# Substitutions in a nanobody against a spore coat protein U domain

The target is a spore coat protein U domain-containing protein from Bacteroidota.

Target sequence: MCHQSKKQKNTSLKKQSKQKFKNQPKTNKMKKIIAIAAILTSTYAANAQVSSTATQTVNLNLSDAIELTFTGSGTATGTAVNLAFNTVNDYANGVTSAAQELKVRSNKNFTVTVKSSSTNFTYTGSTTPSPTMPVSGVLALKVTANGTSGTVASPFSTTAYSGLTSTNQNLISNGSRGGNQTFSVMYQATPGFSYPAGTYTTDVVYTATQL

Starting nanobody sequence: QVQLVESGGGLVQAGDSLRLSCAASGRTFSTYAMGWFRQALGKEREFVAVILSDGSNTYYTDSVKGRFTISRDNAKNTVYLQMNSLKPEDTAVYYCARLISVTASKNRFSRSKRYWGQGTQVTVSS

Structure prediction before any mutation:
């Protein structure tokens, strides 16, 4: 009795709305016809409204654009990275830098390469003749963050330092286009005990190439 | 003013090899990165390979890695694409291009024009 009313009402309310229209008096059929005609008339009236349009072509003439910066100091050349060897264990184990962040802004995908600017460090100090310290075997980097959606290119990695040379090497492959494509590196220097006191200088040069 | 002229295309069978050449005219070829792109009928032009100006660094799209080799001869102002183990999916017009690079030392922003060759057709039948 009680369930019958609900289930029958559920079934009859939705299902019977159509069938009860067929059995209803003529006035109910007229109301349905009038309502349908009003809907159609309103639709036609809205669509039949006359309007006048004017068009103007706007052309956006974009060029290929790419930018590569260091984010720390906000300069194109970055702040110098100083690795100080203060203890005997520093010479024994090497010294690492703080993270250095770079940003690519590009309207196309890109690759990043890296090299040292020189085969040997430039020496400044009092030892004569000037000592020769190769960059290879002494200076290395590790990618500590990659926000480019690209791939860190072997032999570089996020887990281990890999050596730099004066020959370009792939660092980030196929970074995605965008205005905020960042990556970070840390440097490590392992000169050991073979070199006299002084300042040993090279530049690390990053190049971004649009694909 | 730069002109790029591709050559070496043709009709080959699947599994064959072809070598494409791109002769560059104009100044400073040796200072630019160069690339190969391709466009199949009804598709957009897609990246294939890039080589840096010193010839030591290359990058390839995944579908050609291990089969194609880009190289350059700066004395001849020429870039090459050696295409091995060709597949019907490699059928396209191949274009060489002069690419845009910037360094993080002096020029942190660059706007420049990419230059294209006229293309060479490669057709690989099964």
């Amino acid at each position: 009795m009680c369930h019958q009313s609900k289930k029958q009402k559920n079934t009859s309310l939705k299902k019977q709305s159509k069938q009860k229209f067929k059995n209803q008096p003529k006035t109910n059929k007229m109301k349905k016809i009038i309502a349908i005609a009003a809907i159609l008339t309103s639709t036609y009236a809205a669509n039949a409204q006359v309007s006048s349009t004017a068009t103007q072509t706007v052309n956006l003439n974009l060029s290929d654009a790419i930018e590569l910066t260091f984010t720390g100091s906000g300069t194109a050349t970055g702040t110098a990275v100083n690795l100080a060897f203060n203890t005997v264990n520093d010479y024994a184990n090497g010294v690492t830098s703080a993270a250095q962040e770079l940003k690519v802004r590009s309207n196309k995908n890109f690759t990043v390469t890296v090299k040292s600017s020189s085969t040997n460090f430039t020496y400044t100090g009092s030892t004569t003749p000037s000592p020769t310290m190769p960059v290879s075997g002494v200076l290395a980097l590790k990618v500590t963050a990659n926000g480019t959606s690209g791939t860190v290119a072997s032999p570089f990695s996020t887990t281990a330092y890999s050596g730099l040379t004066s020959t370009n090497q792939n660092l980030i492959s196929n970074g995605s286009r965008g205005g905020n494509q960042t990556f970070s590196v840390m440097y490590q220097a392992t000169p050991g005990f073979s070199y006299p006191a002084g300042t040993y200088t090279t530049d690390v040069v990053y190049t971004a190439t649009q694909l | 003013q730069v002109q790029l002229v591709e050559s070496g295309g043709g009709l080959v069978q699947a599994g064959d090899s072809l070598r494409l050449s791109c002769a560059a005219s104009g100044r400073t070829f040796s200072t630019y990165a160069m690339g190969w792109f391709r466009q199949a009928l009804g598709k957009e032009r897609e990246f294939v390979a890039v080589i840096l100006s010193d010839g030591s660094n290359t990058y390839y799209t995944d579908s050609v890695k291990g089969r194609f080799t880009i190289s350059r001869d700066n004395a001849k102002n020429t870039v090459y694409l050696q295409m091995n183990s060709l597949k019907p999916e490699d059928t396209a017009v191949y274009y060489c291009a002069r690419l845009i690079s910037v360094t993080a030392s002096k020029n942190r922003f660059s706007r420049s024009k990419r230059y294209w060759g006229q293309g060479t057709q490669v057709t690989v039948s099964s």

Every structure and outcome here is a computed prediction, and no affinity has been measured.

## Trial 1: S105T

Binder S105, in CDR3, only grazes target A76 and T77. Put simply, S105T is predicted to leave the binder sticking about as before. Threonine forms a backbone hydrogen bond with target A76 and rests against V205, apparently to little effect, so the parent sequence stays.

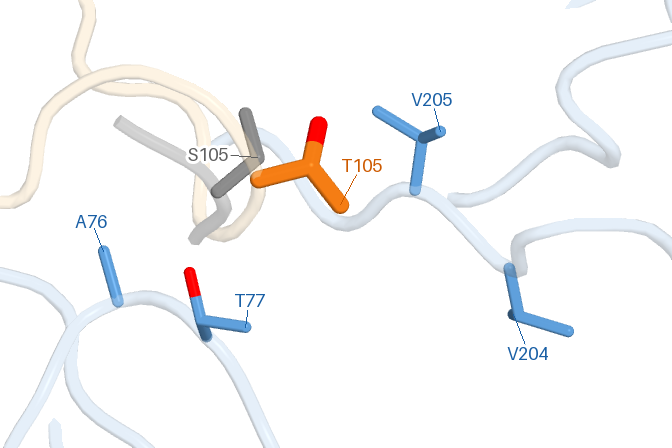
S105T near target A76, T77 and V205, with the old side chain gray, the new one orange and target residues blue. Dashes in these pictures mark polar contacts in a single prediction; the text goes by what most predictions agree on, which may be fewer bonds.

## Trial 2: V102M

Binder V102, in CDR3, lies against target I66 and E67 and pairs backbones with A208. The V102M variant is a weaker predicted binder than the parent sequence and is dropped. Methionine keeps those contacts, while binder L52 loses target N168. The longer side chain may shift how the binder sits.

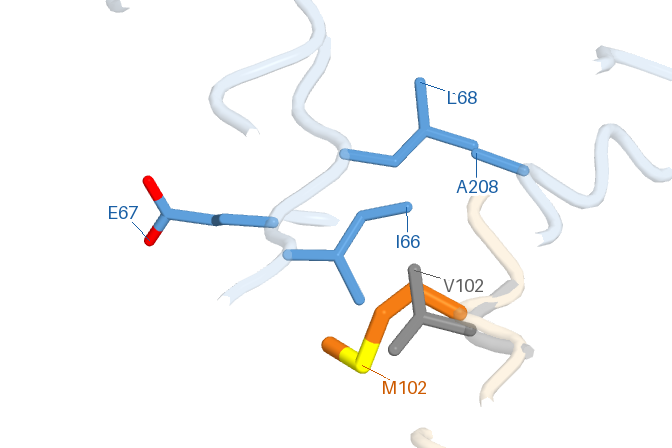
V102M beside target I66, E67, L68 and A208.

## Trial 3: L52H

Binder L52, in CDR2, touches target T113 and N168. Once L52H is made, the binder is expected to grip more tightly than the parent sequence does. Histidine contacts target T113 and T209, and its polar ring plausibly suits these hydroxyl-bearing neighbours better than leucine. L52H is carried forward.

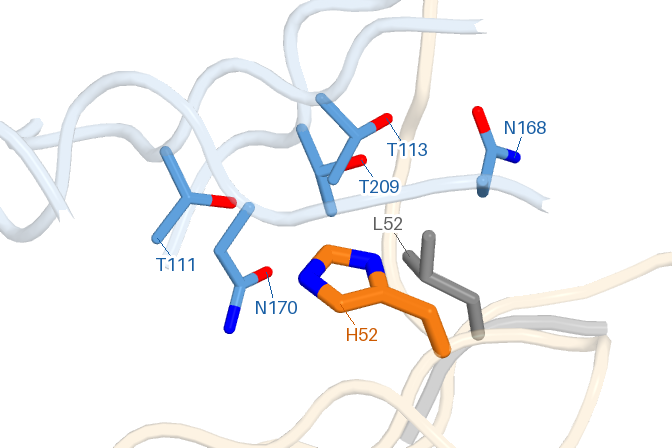
L52H among target T111, T113, N168 and T209.

## Trial 4: A104V

Binder A104, in CDR3, touches target L68, F70 and A76 and pairs backbones with Y206. The predicted binding call for A104V is no change, and the parent sequence stays. Valine keeps the same partners. Changes nearby may cancel out: binder T103 gains a hydrogen bond to target T207, while binder V102 and S105 lose contacts with target E67 and A76, respectively.

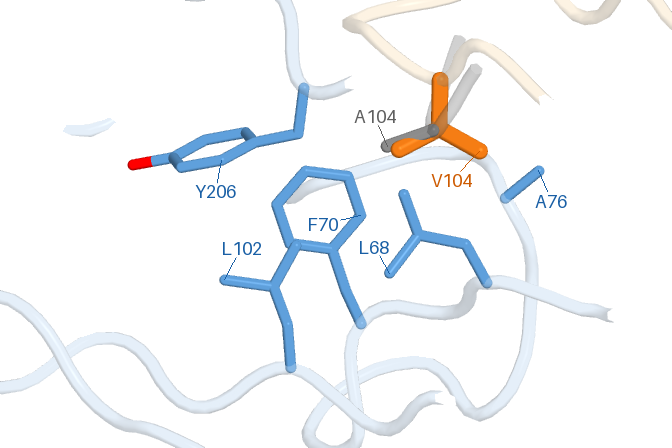
A104V beside target L68, F70, A76 and Y206.

## Trial 5: R114W

Binder R114, in CDR3, forms a salt bridge with target D64, hydrogen-bonds to the L211 backbone and sits near the like-charged K108. With the parent sequence as the baseline, R114W sharply lowers predicted affinity and is discarded. No reliable bound arrangement emerges, so a poor fit for the bulky indole is only a guess.

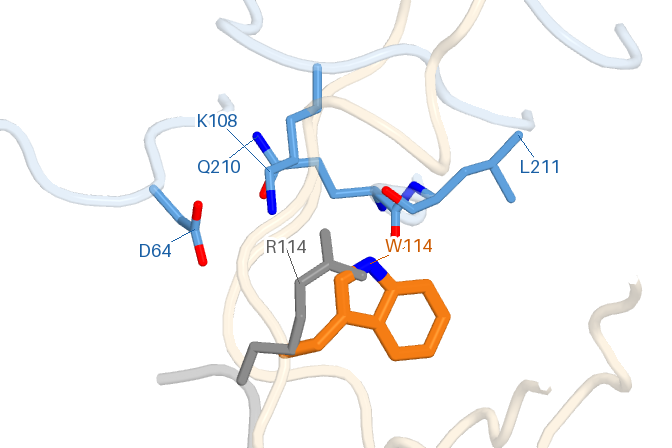
R114W laid onto the parent sequence's pose, near target D64, K108 and L211.

## Trial 6: V102N

Binder V102 now touches target I66, E67 and L68, alongside its backbone bond to A208. Put simply, V102N is predicted to make the binder stick far less tightly, and valine stays. The variant cannot be placed on the target with confidence. Burying an amide beside hydrophobic side chains is probably costly.

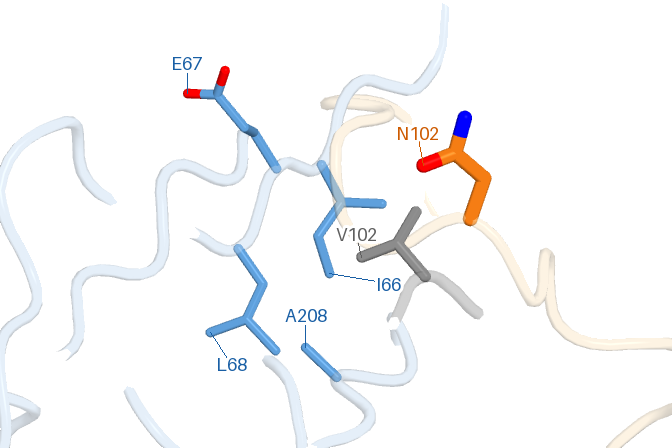
V102N laid onto the parent sequence's pose, near target I66, L68 and A208.

## Trial 7: V102S

Serine replaces the same binder valine, next to target I66, E67 and L68. The V102S variant is a weaker binder than the parent sequence in the prediction, and is dropped. Serine retains the contacts and adds a hydrogen bond to the target L68 backbone, which likely fails to repay the lost nonpolar bulk.

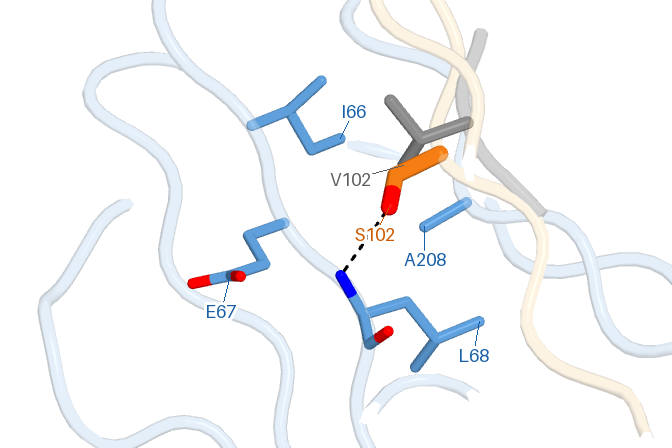
V102S beside target I66, E67, L68 and A208.

## Trial 8: N57A

Binder N57, in CDR2, hydrogen-bonds to the backbone of target N168 and N170 and touches Q169. Once N57A is made, the binder is expected to grip more tightly than the parent sequence does. Alanine simply rests against target N168, but binder D54 and S56 now hydrogen-bond to that residue. A smaller side chain seems to let its neighbours engage. N57A is carried forward.

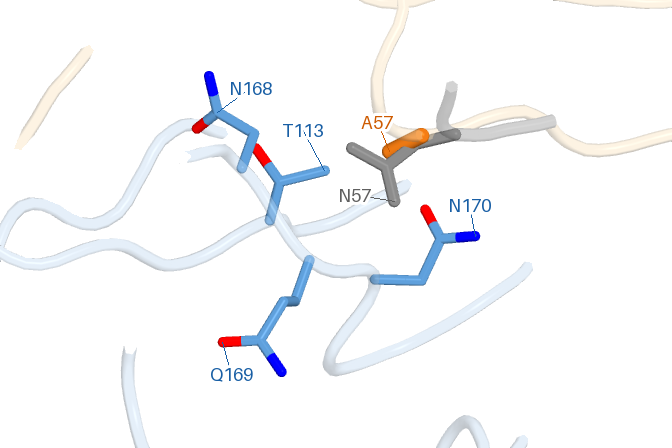
N57A near target N168, Q169 and N170.

## Trial 9: H52F

Binder H52 now touches target T113 and N168 and hydrogen-bonds to the latter. The computed binding call for H52F is a loss, so histidine stays. Phenylalanine retains only target T113, suggesting that polarity matters here more than simply having a ring.

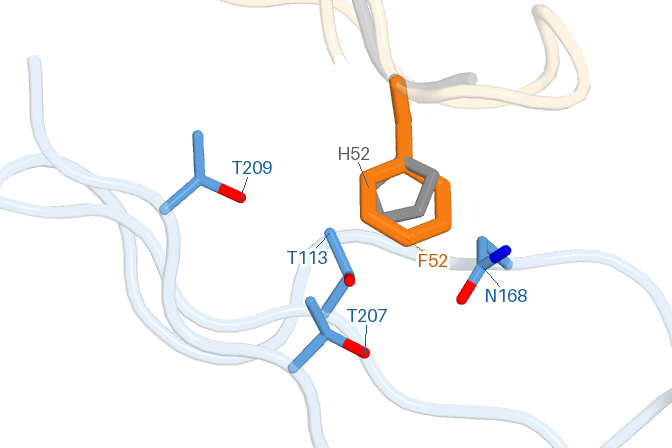
H52F among target T113, N168, T207 and T209.

## Trial 10: S101E

Binder S101, in CDR3, touches and hydrogen-bonds to target T209. Relative to the parent sequence, S101E keeps predicted affinity at about baseline and is not adopted in this trial. Glutamate preserves the bond and reaches target T207, a contact that seems to add little.

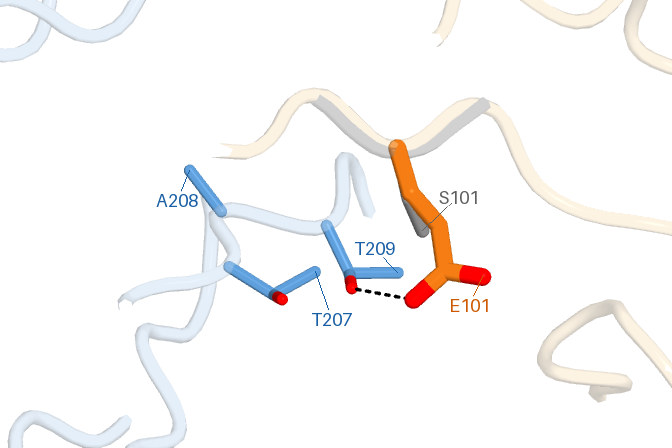
S101E beside target T207, A208 and T209.

## Trial 11: I100K/S101E/A104V/F109T

All four sit in CDR3. Binder I100 touches target D64 and pairs backbones with Q210, binder S101 bonds to target T209, and binder A104 faces target L68, F70 and A76. Binder F109 has no persistent contact. Put simply, the combination is predicted to make the binder stick more tightly, and it becomes the parent sequence.

Binder K100 extends its contacts to target A65 and I66, and binder E101 adds target T207. Binder V104 keeps target L68 and the Y206 backbone bond, while binder T109 just brushes target A76. Binder R111 also gains a salt bridge with target E67, though some contacts elsewhere disappear. S101E and A104V are each neutral alone, so the gain may come from the other substitutions or from their joint effect.

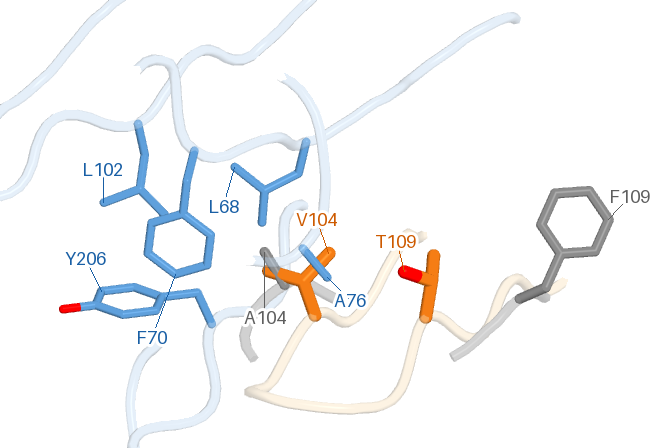
A104V and F109T with target L68, F70, A76 and Y206.

## Trial 12: V104L

Binder V104 touches target L68 and pairs backbones with Y206. The V104L variant is essentially no different from the parent sequence in modelled binding, so valine stays. Leucine also reaches target F70 and A76. Alanine, valine and leucine all keep the backbone bond, which may matter more than their size.

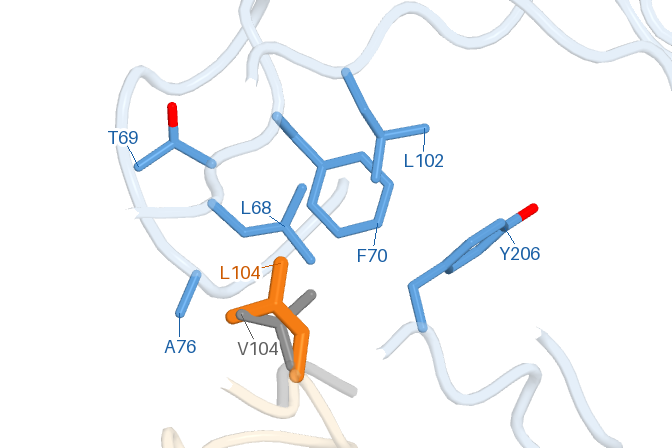
V104L beside target L68, F70, A76 and Y206.

## Trial 13: V50A/D54E/Y59L/V102T

In CDR2, binder V50 grazes target L211, binder D54 touches target T167 and hydrogen-bonds to N168, and binder Y59 covers target T111, S173, N174 and L211. In CDR3, V102 meets target I66 and L68. Once these substitutions are made, the binder is expected to grip more loosely than the parent sequence does, and none is kept.

Binder E54 gains a salt bridge with target K115 but loses the bond to the N168 backbone. Binder A50 has no lasting contact, binder L59 loses target S173, and the binder R111 salt bridge disappears. Binder T102 keeps valine's contacts and adds target E67, but puts a hydroxyl in hydrophobic surroundings. Several of these changes could contribute, and the trial cannot separate them.

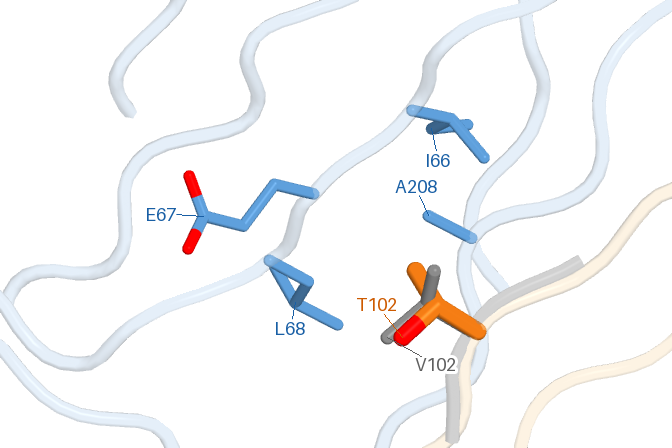
V102T beside target I66, E67, L68 and A208.

## Trial 14: E101R

Binder E101 lies against target T207 and T209 and hydrogen-bonds to T209. The predicted binding call for E101R is a loss, and glutamate stays. Arginine touches both threonines but lacks the hydrogen bond that serine and glutamate share, a plausible cause.

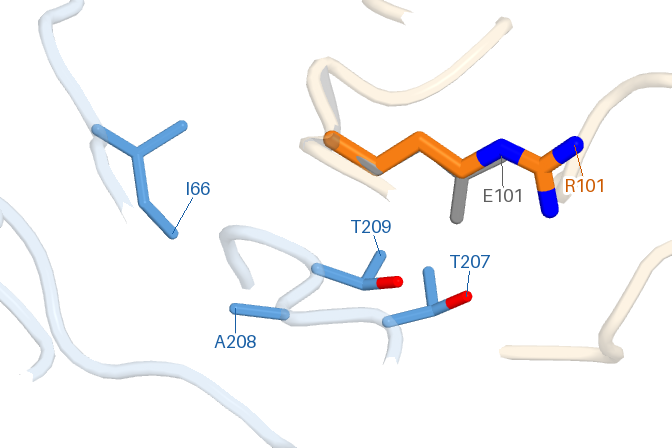
E101R near target I66, T207 and T209.

## Trial 15: R114F

Binder R114 still forms its salt bridge with target D64, close to K108. Against the parent sequence, R114F keeps predicted affinity near baseline and is not adopted. Phenylalanine leans on target D64 and Q210. That packing, plus relief from charge repulsion, may offset the lost bridge, suggesting that tryptophan's problem is size or shape.

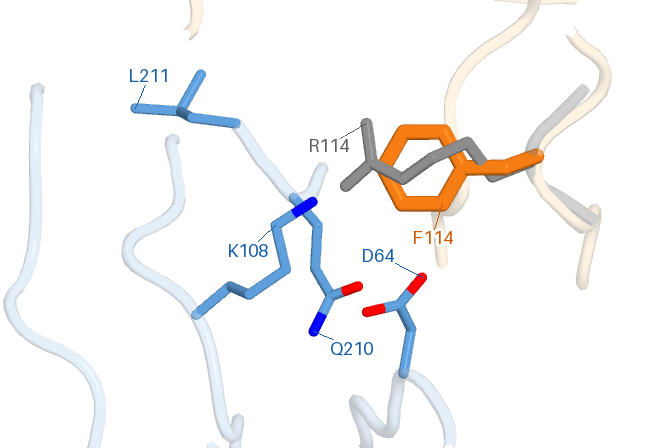
R114F near target D64, K108 and Q210.

## Trial 16: K100R

Binder K100 runs along target D64, A65 and I66 and pairs backbones with Q210. Put simply, K100R is predicted to leave the binder sticking much as before, so lysine stays. Arginine trades the target A65 contact for a hydrogen bond to the D64 backbone. Either long, positive side chain appears to serve.

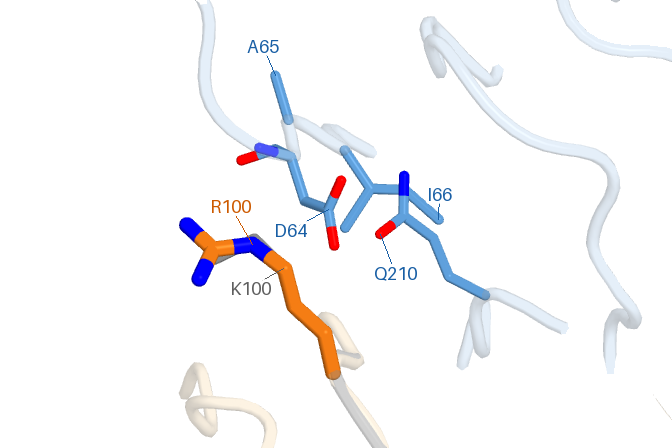
K100R beside target D64, A65, I66 and Q210.

## Trial 17: R111Y

Binder R111, in CDR3, forms a salt bridge with target E67. The R111Y variant is about level with the parent sequence in predicted binding and is not kept. Tyrosine touches and hydrogen-bonds to target E67, which binder V102 also contacts again. Together these probably compensate for the lost charge pair.

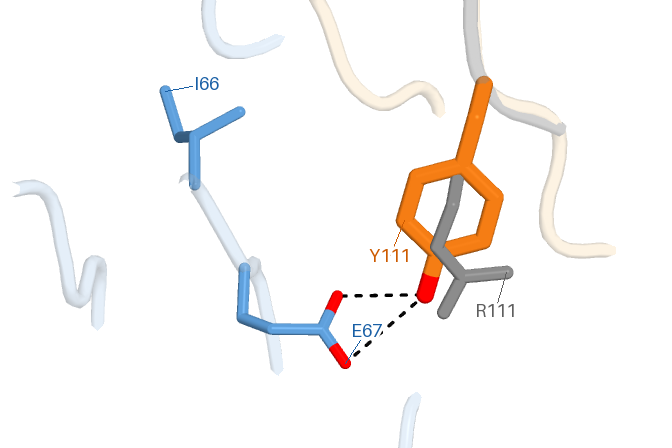
R111Y near target I66 and E67.

## Trial 18: S56W

Binder S56, in CDR2, hydrogen-bonds to the backbone of target N168. Once S56W is made, the binder is expected to grip about as tightly as the parent sequence does, so serine stays. Tryptophan gives up the bond and rests against target T167, apparently an even trade.

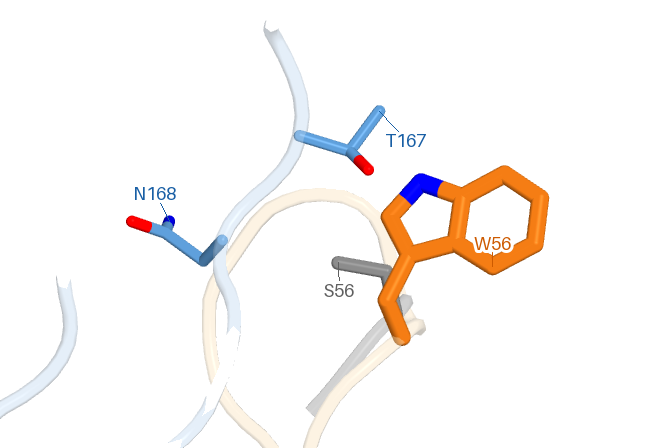
S56W beside target T167 and N168.

## The resulting design and what the predictions favor

The best design comes from trial 11 and carries L52H/N57A/I100K/S101E/A104V/F109T. Its predicted binding is far better than that of the starting nanobody.

Final sequence: QVQLVESGGGLVQAGDSLRLSCAASGRTFSTYAMGWFRQALGKEREFVAVIHSDGSATYYTDSVKGRFTISRDNAKNTVYLQMNSLKPEDTAVYYCARLKEVTVSKNRTSRSKRYWGQGTQVTVSS

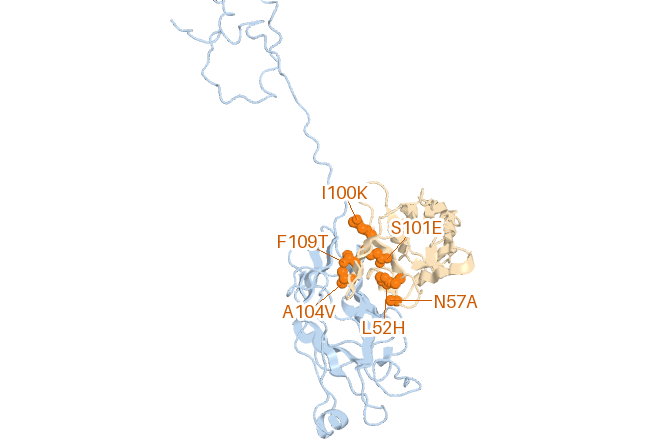
The final complex, with the target pale blue, the binder pale orange and side chains that differ from the start as orange spheres.

The predictions favor a CDR3 that pairs with the target's last strand, through backbone bonds from binder positions 100, 102 and 104 to target Q210, A208 and Y206. Binder position 102 prefers compact, hydrophobic valine against target I66 and L68. Methionine and serine do worse there, and asparagine far worse. Binder position 101 favors serine or glutamate, which hydrogen-bond to target T209, over arginine. Position 104 tolerates aliphatic side chains of several sizes, and position 100 accepts lysine or arginine.

In CDR2, the predictions favor polar histidine over leucine or phenylalanine at 52, and a small alanine at 57, which seems to let neighbouring residues bond to target N168. Binder Y59 and framework F37 and F47 surround target L211, although none is tested alone.

The salt bridges from binder positions 111 and 114 appear replaceable, by tyrosine and phenylalanine respectively, but the predictions strongly disfavor tryptophan at 114.